Shaping a nanobody to a helical surface of Tsi6

Greasy and charged side chains lay close together on the chosen surface of this Tsi6 domain-containing protein from Pseudomonas. A binder had to cover the former while accommodating the latter, since stripping water from a charge is costly unless something replaces it.

Target sequence: MITIRSTQMDALQRERYLKYARRLVPEVQNSCSVMVQAETENTLLEKILLNLQQAEQYGLFEDRHTKVFVECCFLLGADFHLQPDINKVLNSEGLTADMKVFQMLKKIDASFI

Starting nanobody, numbered sequentially along its chain: QVQLQESGGGSVQAGGSLTLSCAASGYTESPDTMGWFRQAPGKENEGVAAIKISDGSTTYADSVKGRFTISRDNAKDTVYLRMNSLKPEDTAIYYCASLFIDYRGLSSPVYWGQGTQVTVSS

Predicted structure:
Amino acid sequence: MITIRSTQMDALQRERYLKYARRLVPEVQNSCSVMVQAETENTLLEKILLNLQQAEQYGLFEDRHTKVFVECCFLLGADFHLQPDINKVLNSEGLTADMKVFQMLKKIDASFI
Amino acid sequence: QVQLQESGGGSVQAGGSLTLSCAASGYTESPDTMGWFRQAPGKENEGVAAIKISDGSTTYADSVKGRFTISRDNAKDTVYLRMNSLKPEDTAIYYCASLFIDYRGLSSPVYWGQGTQVTVSS
């Protein structure tokens, strides 16, 4: 796994995430309509871009995983992934992305409030 | 397609009570948990109360413990939030939500309703 931290690499990473974020905008507007109703397309895009960047740090790249992560951010709050039990799952080196999402949802269910 | 519809919101004075309802439809397998969330102007979404469908167990945010009660009616696929001793700080849009842990076959593991406004004046 390679960590990229240069300014040029940040710009490349942002362009890649913009592609994903633009694809997700209409999906989030549909699935999270009430939560994002007052958002402009630009502010929603910026929020989704940040959420995708966070998801990639946890090893979540595919649409089926990143969409779940983004929706949880809007439903549960942008920092939901920092709760200790959830964060431990997302940072696990021994779990596949599918297992991370499944275990994340189990932890959310166990502490669903 | 899963749909959740909230009702029962409105305006009350501090100390008053309201009961919110959430009618659920459009699923073939029950969710694992249903709950209530709220968002006050300019604030992050906050979990309020949840009920686990399998055993009826409940959880509450510390800010509402002793004042709010979540319950369900399985025959009607309806979840309720009884809110007593309301405070101005409880003013928010309240959303019903459902969680499916094994969500394969669904478009999302989480569904929520359109929200219902609760306003508590001092």

Every structure and binding outcome here came from prediction, and none was measured.

Initially, the nanobody's CDR3 loop lay across helices bearing the target's Val68, Leu105 and Ile108. Its framework covered the target's Val34 and Met35, while CDR1 and CDR2 approached the target's Asp109 and terminal Phe112 and Ile113. Each step altered the best design so far. Changed residues always belong to the binder, and the partners they touch to the target.

The first step was p.Thr59Ala in CDR2, where threonine only grazed the target's Ile113. The binder carrying it was predicted to underperform the starting design, which was retained. No reliable bound arrangement emerged, and so faint an original contact did little to explain why.

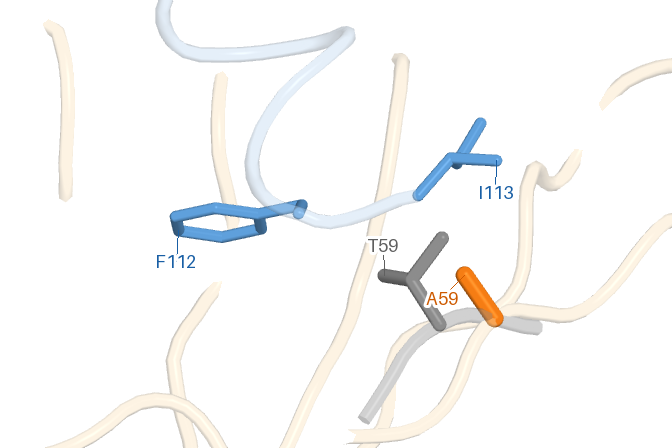
The p.Thr59Ala change near target Phe112 and Ile113, with the old side chain gray, the new one orange and target residues blue. Here and below, any dashes link polar atoms that lie close in one sampled model; the description keeps to bonds found in a majority of the models.

Next came p.Ser108Leu in CDR3, replacing a serine that hydrogen-bonded to the target's Glu71. This variant was predicted to be strongly affinity-enhancing and became the best design so far. The pose shifted, leaving leucine in light contact with the target's Val68, Cys72, Leu75, Leu105 and Ile108. These largely nonpolar surroundings probably suited leucine better than serine, although such light contacts could not fully explain the gain. The shift also brought binder Asp32 near target Asp109 and cost binder Thr33 its hydrogen bond there.

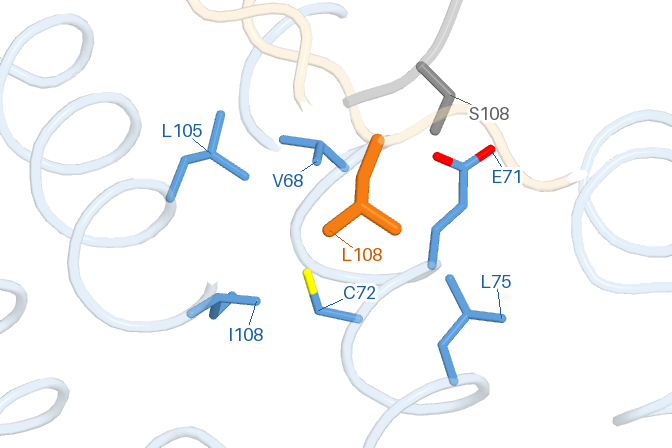
The p.Ser108Leu change among target Val68, Glu71, Cys72, Leu75, Leu105 and Ile108.

Step three paired p.Ala50Val in CDR2 with p.Ser107Arg in CDR3. The alanine rested against the target's Ile113, and the serine brushed Val68 and Leu105. The model suggested that the pair left affinity far lower than before, and both were dropped. The binder could not be placed with confidence. Either larger side chain might have crowded the interface.

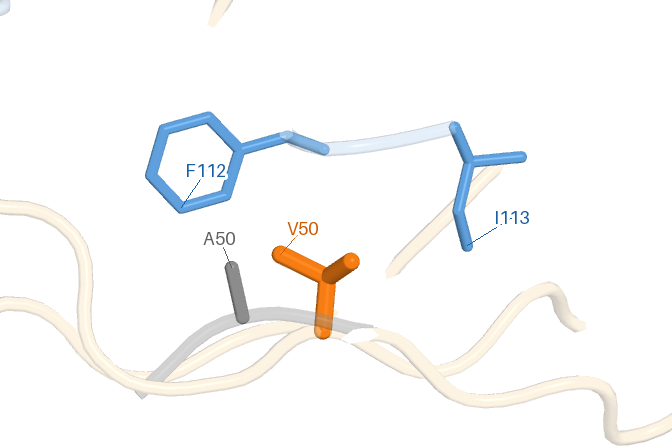
The p.Ala50Val change beside target Phe112 and Ile113.

In CDR1, p.Thr33Ala shortened a side chain that lay against the target's Phe112. This binder was predicted to fall far short of the best design so far, so threonine stayed. With no dependable complex to inspect, a reasonable inference was that alanine was too small to support the aromatic ring.

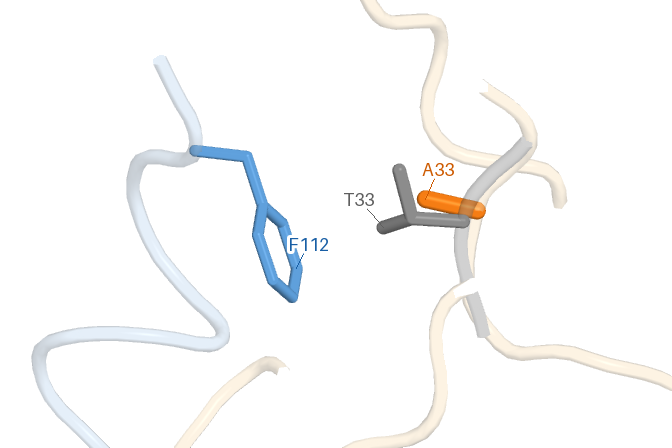
The p.Thr33Ala variant laid onto the earlier design's pose, beside target Phe112.

The fifth step combined p.Thr33Ala, at that Phe112 contact, with p.Lys52Thr in CDR2. The lysine formed a salt bridge with the target's Asp109 and hydrogen-bonded to its backbone. The variant was predicted to be sharply affinity-lowering and was discarded. Its placement was again uncertain. Threonine cannot supply a salt bridge, but p.Thr33Ala alone had done similar damage, so the lysine's contribution remained unknown.

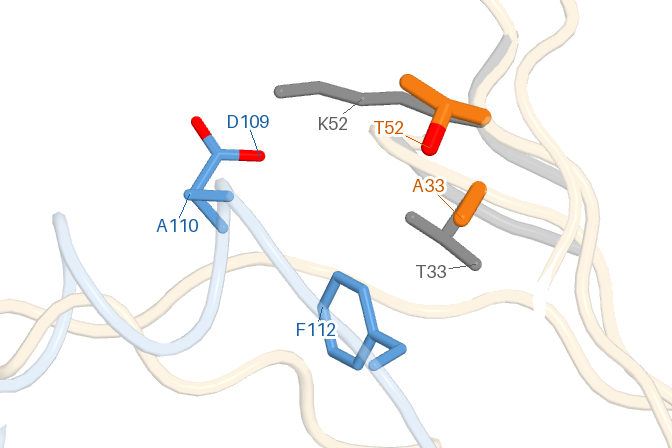
The p.Lys52Thr and p.Thr33Ala variant laid onto the earlier pose, near target Asp109, Ala110 and Phe112.

Then p.Thr33Ala was joined by p.Met34Glu, its CDR1 neighbor. Threonine touched the target's Phe112, whereas methionine had no consistent partner. The model put affinity far below its previous level, and neither change was kept. No trustworthy pose resulted. This methionine usually points into a nanobody's core, where a charge would be disruptive, but the alanine could have accounted for the loss by itself.

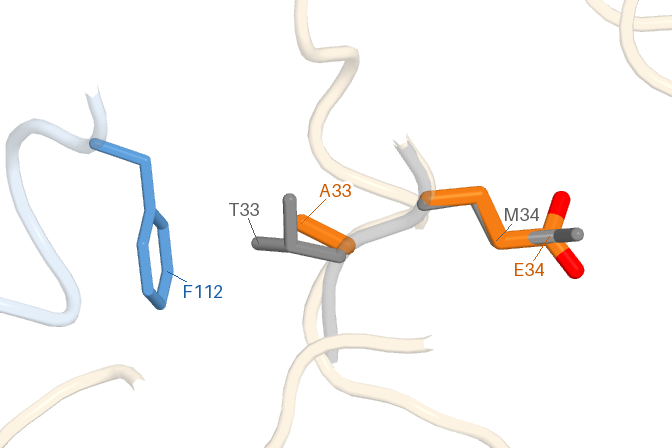
The p.Thr33Ala and p.Met34Glu variant laid onto the earlier pose, near target Phe112.

Step seven introduced p.Asp32Ser in CDR1 and p.Pro109Ser in CDR3. The aspartate sat near the target's similarly charged Asp109, and the proline made no lasting contact. The binder carrying both was predicted to outperform the best design so far and replaced it. Ser32 now hydrogen-bonded to target Asp109, while binder Ser109 still had no regular partner. Binder Phe37, Thr59 and Ala97 gained contacts with target Ile113, Ser111 and Phe112, respectively. Trading repulsion for a hydrogen bond was a plausible cause, though removing proline might also have helped the loop settle.

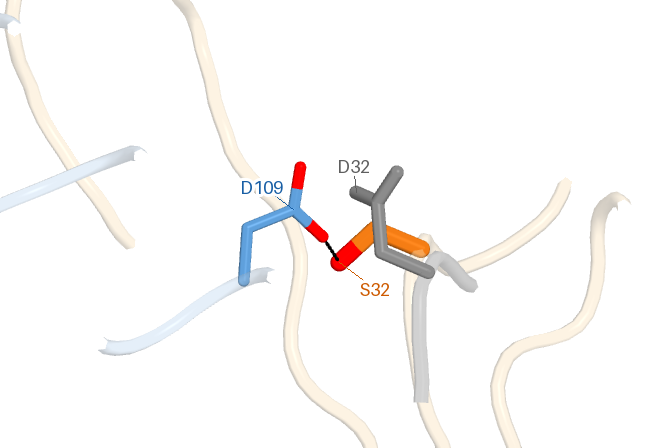
The p.Asp32Ser change beside target Asp109.

Two CDR3 changes followed, p.Ile101Phe and p.Leu106Trp. Isoleucine touched the target's Leu105 and Asp109, and leucine its Asp98, Phe102 and Leu105. The variant was computed to be affinity-lowering and was set aside. Phe101 additionally reached target Ile108 and Phe112. Trp106 lay against Arg64, His65, Asp98 and Val101, bonding to the Asp98 backbone but leaving Phe102 and Leu105. Meanwhile, binder Ser32 lost its hydrogen bond. Either ring might have won local contacts at the expense of the overall fit.

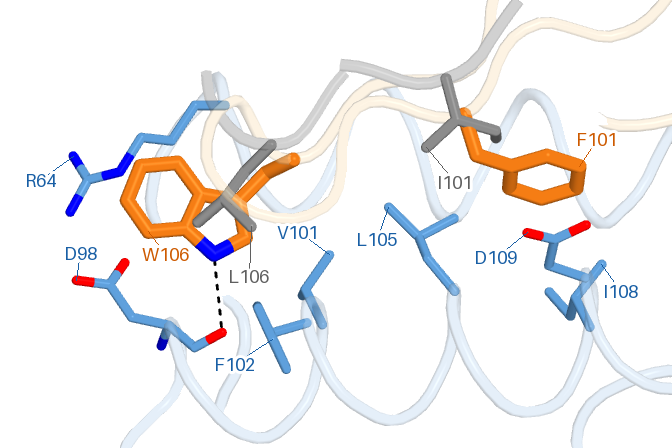
The p.Leu106Trp and p.Ile101Phe changes near target Arg64, Asp98, Val101, Phe102, Leu105, Ile108 and Asp109.

With p.Leu99Lys, a charge replaced the CDR3 leucine nestled against the target's Ile108 and Phe112. The model suggested a steep fall in affinity, so leucine remained. Lysine only skimmed Ile108, Phe112 and Ile113, and binder Ser32, Thr59 and Ala97 each lost a contact. This hydrophobic patch probably offered little compensation for pulling an ammonium group out of water.

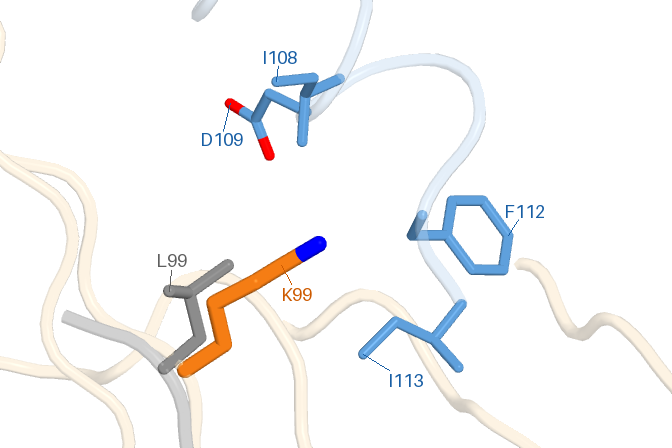
The p.Leu99Lys change near target Ile108, Asp109, Phe112 and Ile113.

The tenth step was p.Thr33Ile. By now the threonine both touched the target's Phe112 and hydrogen-bonded to the Asp109 backbone. This binder was predicted to roughly match the best design so far, which stayed in place. Isoleucine gave up the hydrogen bond but lay against Asp109 and Phe112. Both residues branch at the beta carbon, so, taken with the alanine result, bulk seemed to matter more here than the hydroxyl.

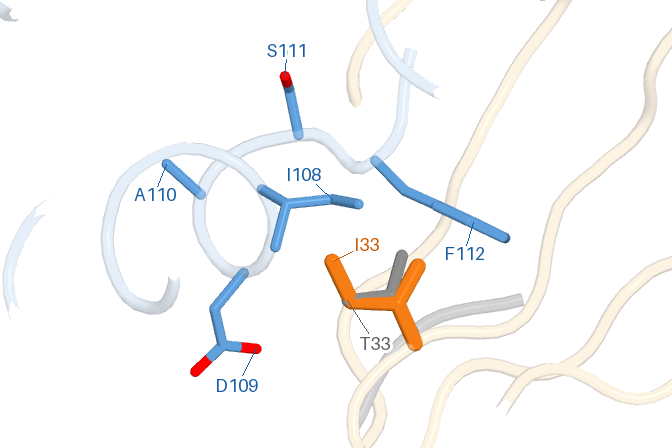
The p.Thr33Ile change beside target Ile108, Asp109, Ala110, Ser111 and Phe112.

Next, p.Leu99Phe put a ring in place of the leucine spanning the target's Ile108 and Phe112. The variant was predicted to be affinity-lowering and was not adopted. Phenylalanine kept only the Phe112 contact. Binder Ile101 and Leu108 moved onto target Phe112, while binder Phe37 and Ala97 lost touch with it. Hydrophobicity alone was apparently insufficient, and leucine's shape probably mattered too.

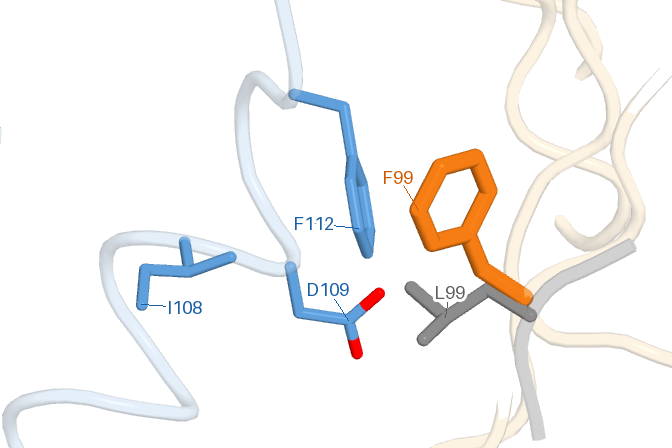
The p.Leu99Phe change near target Ile108, Asp109 and Phe112.

Step twelve combined p.Leu99Met, at the same Ile108 and Phe112 contact, with p.Tyr103His in CDR3. Tyrosine lay along the target's Phe102, Leu105 and Lys106 and hydrogen-bonded to Asp109. The model suggested that affinity ended lower than before, and the pair was dropped. Methionine retained only Phe112, and histidine found no stable partner, perhaps for lack of reach. Either loss could have contributed.

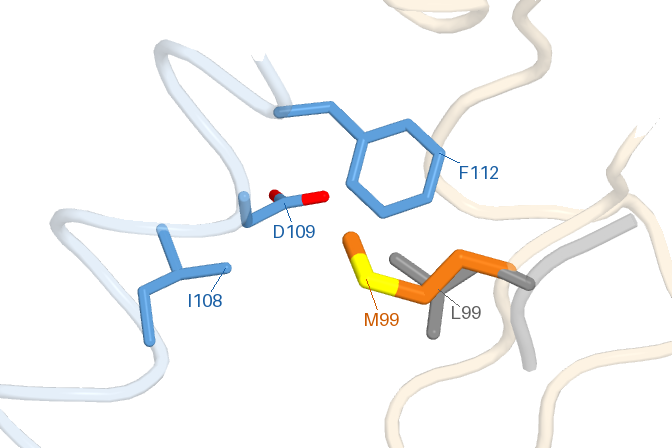
The p.Leu99Met change near target Ile108, Asp109 and Phe112.

Then came p.Ala97Arg and p.Leu106Tyr, both in CDR3. Alanine touched the target's Phe112, and leucine its Asp98, Phe102 and Leu105. The binder carrying them was predicted to trail the best design so far and went no further. Arginine hydrogen-bonded to the Phe112 backbone. Tyrosine bonded to Asp98 and touched Arg64, His65, Val68 and Val101, leaving Phe102 and Leu105 as tryptophan had. Binder Thr33 also lost Phe112. The new hydrogen bonds apparently did not repay the lost packing, though neither change was isolated.

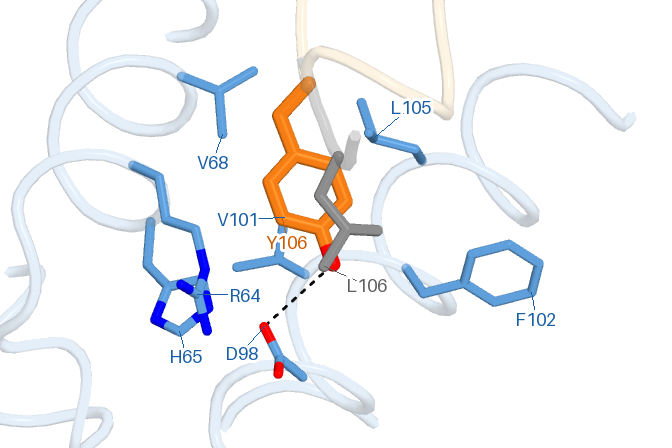
The p.Leu106Tyr change among target Arg64, His65, Val68, Asp98, Val101, Phe102 and Leu105.

The fourteenth step paired p.Thr59Val with p.Tyr103Lys. Threonine now rested on the target's Ser111 and Ile113, while tyrosine covered Phe102, Leu105 and Lys106 and bonded to Asp109. The variant was computed to be affinity-lowering and was discarded. Valine preserved both contacts, but lysine held none consistently, despite the nearby aspartate. Losing tyrosine's ring and hydroxyl was the likelier cause, although the changes were not separated.

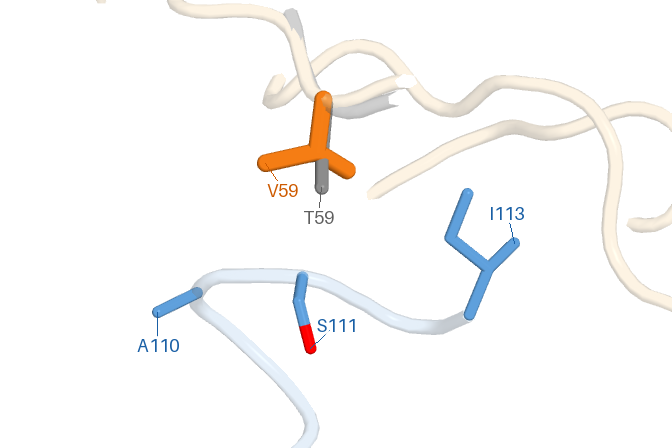
The p.Thr59Val change beside target Ala110, Ser111 and Ile113.

Next were p.Gly35Glu in CDR1 and p.Ser107Ala in CDR3. Glycine lay at the fringe of the target's Phe112, and serine lightly touched Val68 and Leu105. The model suggested much weaker affinity than before, and neither was retained. Alanine's contacts resembled serine's. Glutamate pressed against Phe112 and Ile113, while binder Phe37, Thr59 and Ala97 lost contacts with that terminal segment. A carboxylate crowded against nonpolar groups was the more plausible, though unconfirmed, explanation.

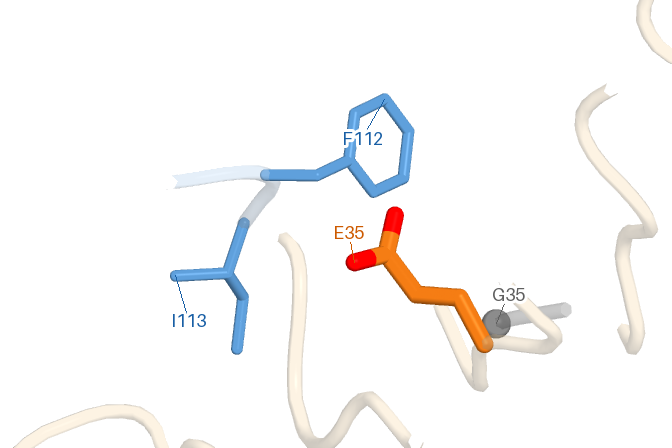
The p.Gly35Glu change beside target Phe112 and Ile113.

On its own, p.Leu106Thr replaced the leucine touching the target's Asp98, Phe102 and Leu105. This binder was predicted to underperform the best design so far by a wide margin, so leucine stayed. Threonine made only glancing contact with Val68, Val101 and Leu105, and binder Leu99 lost target Ile108. Being shorter and more polar, threonine probably covered this patch poorly. Like the larger rings, it failed to keep Phe102.

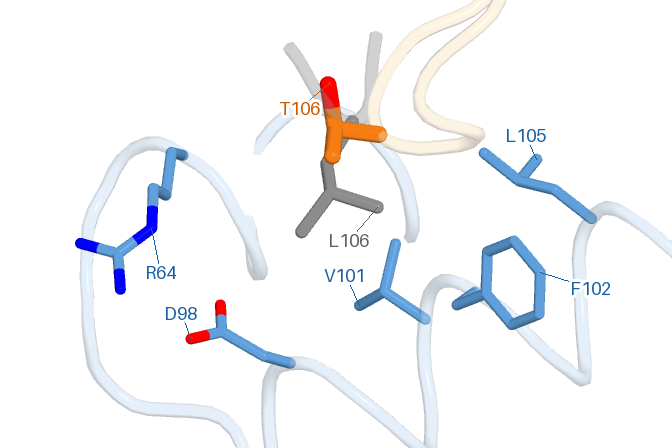
The p.Leu106Thr change near target Arg64, Asp98, Val101, Phe102 and Leu105.

Step seventeen brought together p.Thr33Glu and p.Leu99Lys. Both original residues touched the target's Phe112, with threonine also bonding to the Asp109 backbone and leucine also meeting Ile108. The variant was predicted to be strongly affinity-lowering and was dropped. Both replacements still touched Phe112, and they formed backbone hydrogen bonds, glutamate to Phe112 and lysine to Ile108. Those bonds presumably could not offset placing charge in a greasy region. Since lysine alone had been similarly damaging, glutamate's effect remained unresolved.

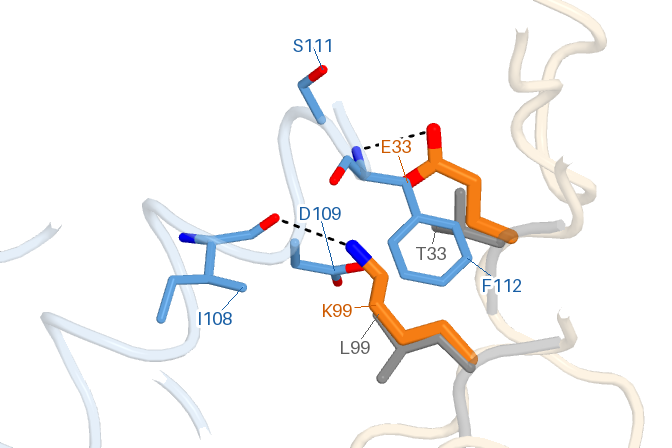
The p.Leu99Lys and p.Thr33Glu changes near target Ile108, Asp109, Ser111 and Phe112.

Another step, p.Thr59Phe, enlarged the CDR2 residue resting on the target's Ser111 and Ile113. The model suggested that affinity stayed about where it was, and threonine was kept. Phenylalanine preserved both contacts and added Ala110. This position seemed to have room for extra bulk without rewarding it.

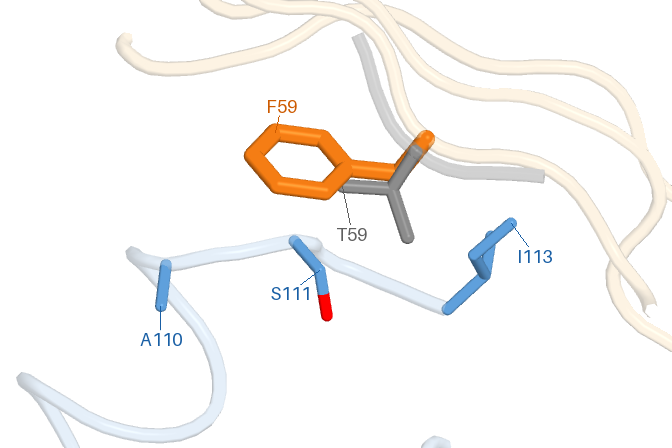
The p.Thr59Phe change beside target Ala110, Ser111 and Ile113.

The best design overall came from step seven and carried p.Asp32Ser, p.Ser108Leu and p.Pro109Ser. It was predicted to bind far better than the start, with a confidently modelled interface.

Final nanobody: QVQLQESGGGSVQAGGSLTLSCAASGYTESPSTMGWFRQAPGKENEGVAAIKISDGSTTYADSVKGRFTISRDNAKDTVYLRMNSLKPEDTAIYYCASLFIDYRGLSLSVYWGQGTQVTVSS

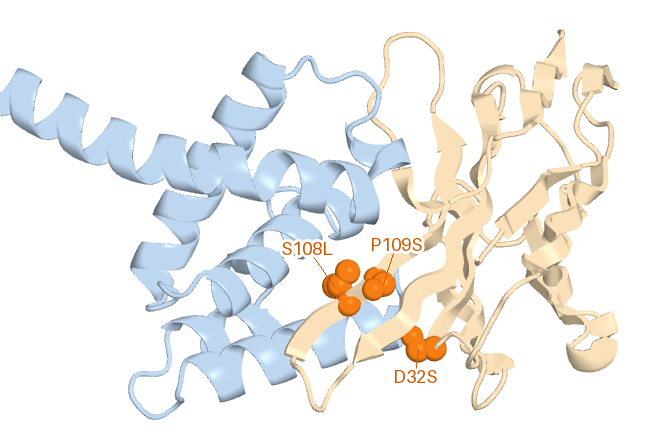
The final complex, with the target pale blue, the binder pale orange and side chains differing from the start as orange spheres.

The predictions favored close, mostly nonpolar coverage of the target's Phe102, Leu105, Ile108 and Phe112. Leucine suited binder positions 99, 106 and 108, and position 33 accepted threonine or isoleucine. Binder position 59 tolerated threonine or phenylalanine. The framework's Phe37, Asn45, Tyr95 and Trp112 also carried the interface, together covering target Val34, Met35, Leu75 and Ile113, but were never varied.

Around target Asp109, the favored design offered hydrogen bonds from binder Ser32, Thr33 and Tyr103 and a salt bridge from Lys52, although the evidence for positions 32, 52 and 103 came only from paired changes. The predictions argued against alanine at binder positions 33 and 59, threonine at 106, and lysine or phenylalanine at 99. More tentatively, they disfavored an acid facing target Asp109, large rings at binder position 106, and charges crowded against target Phe112, even where these brought new contacts.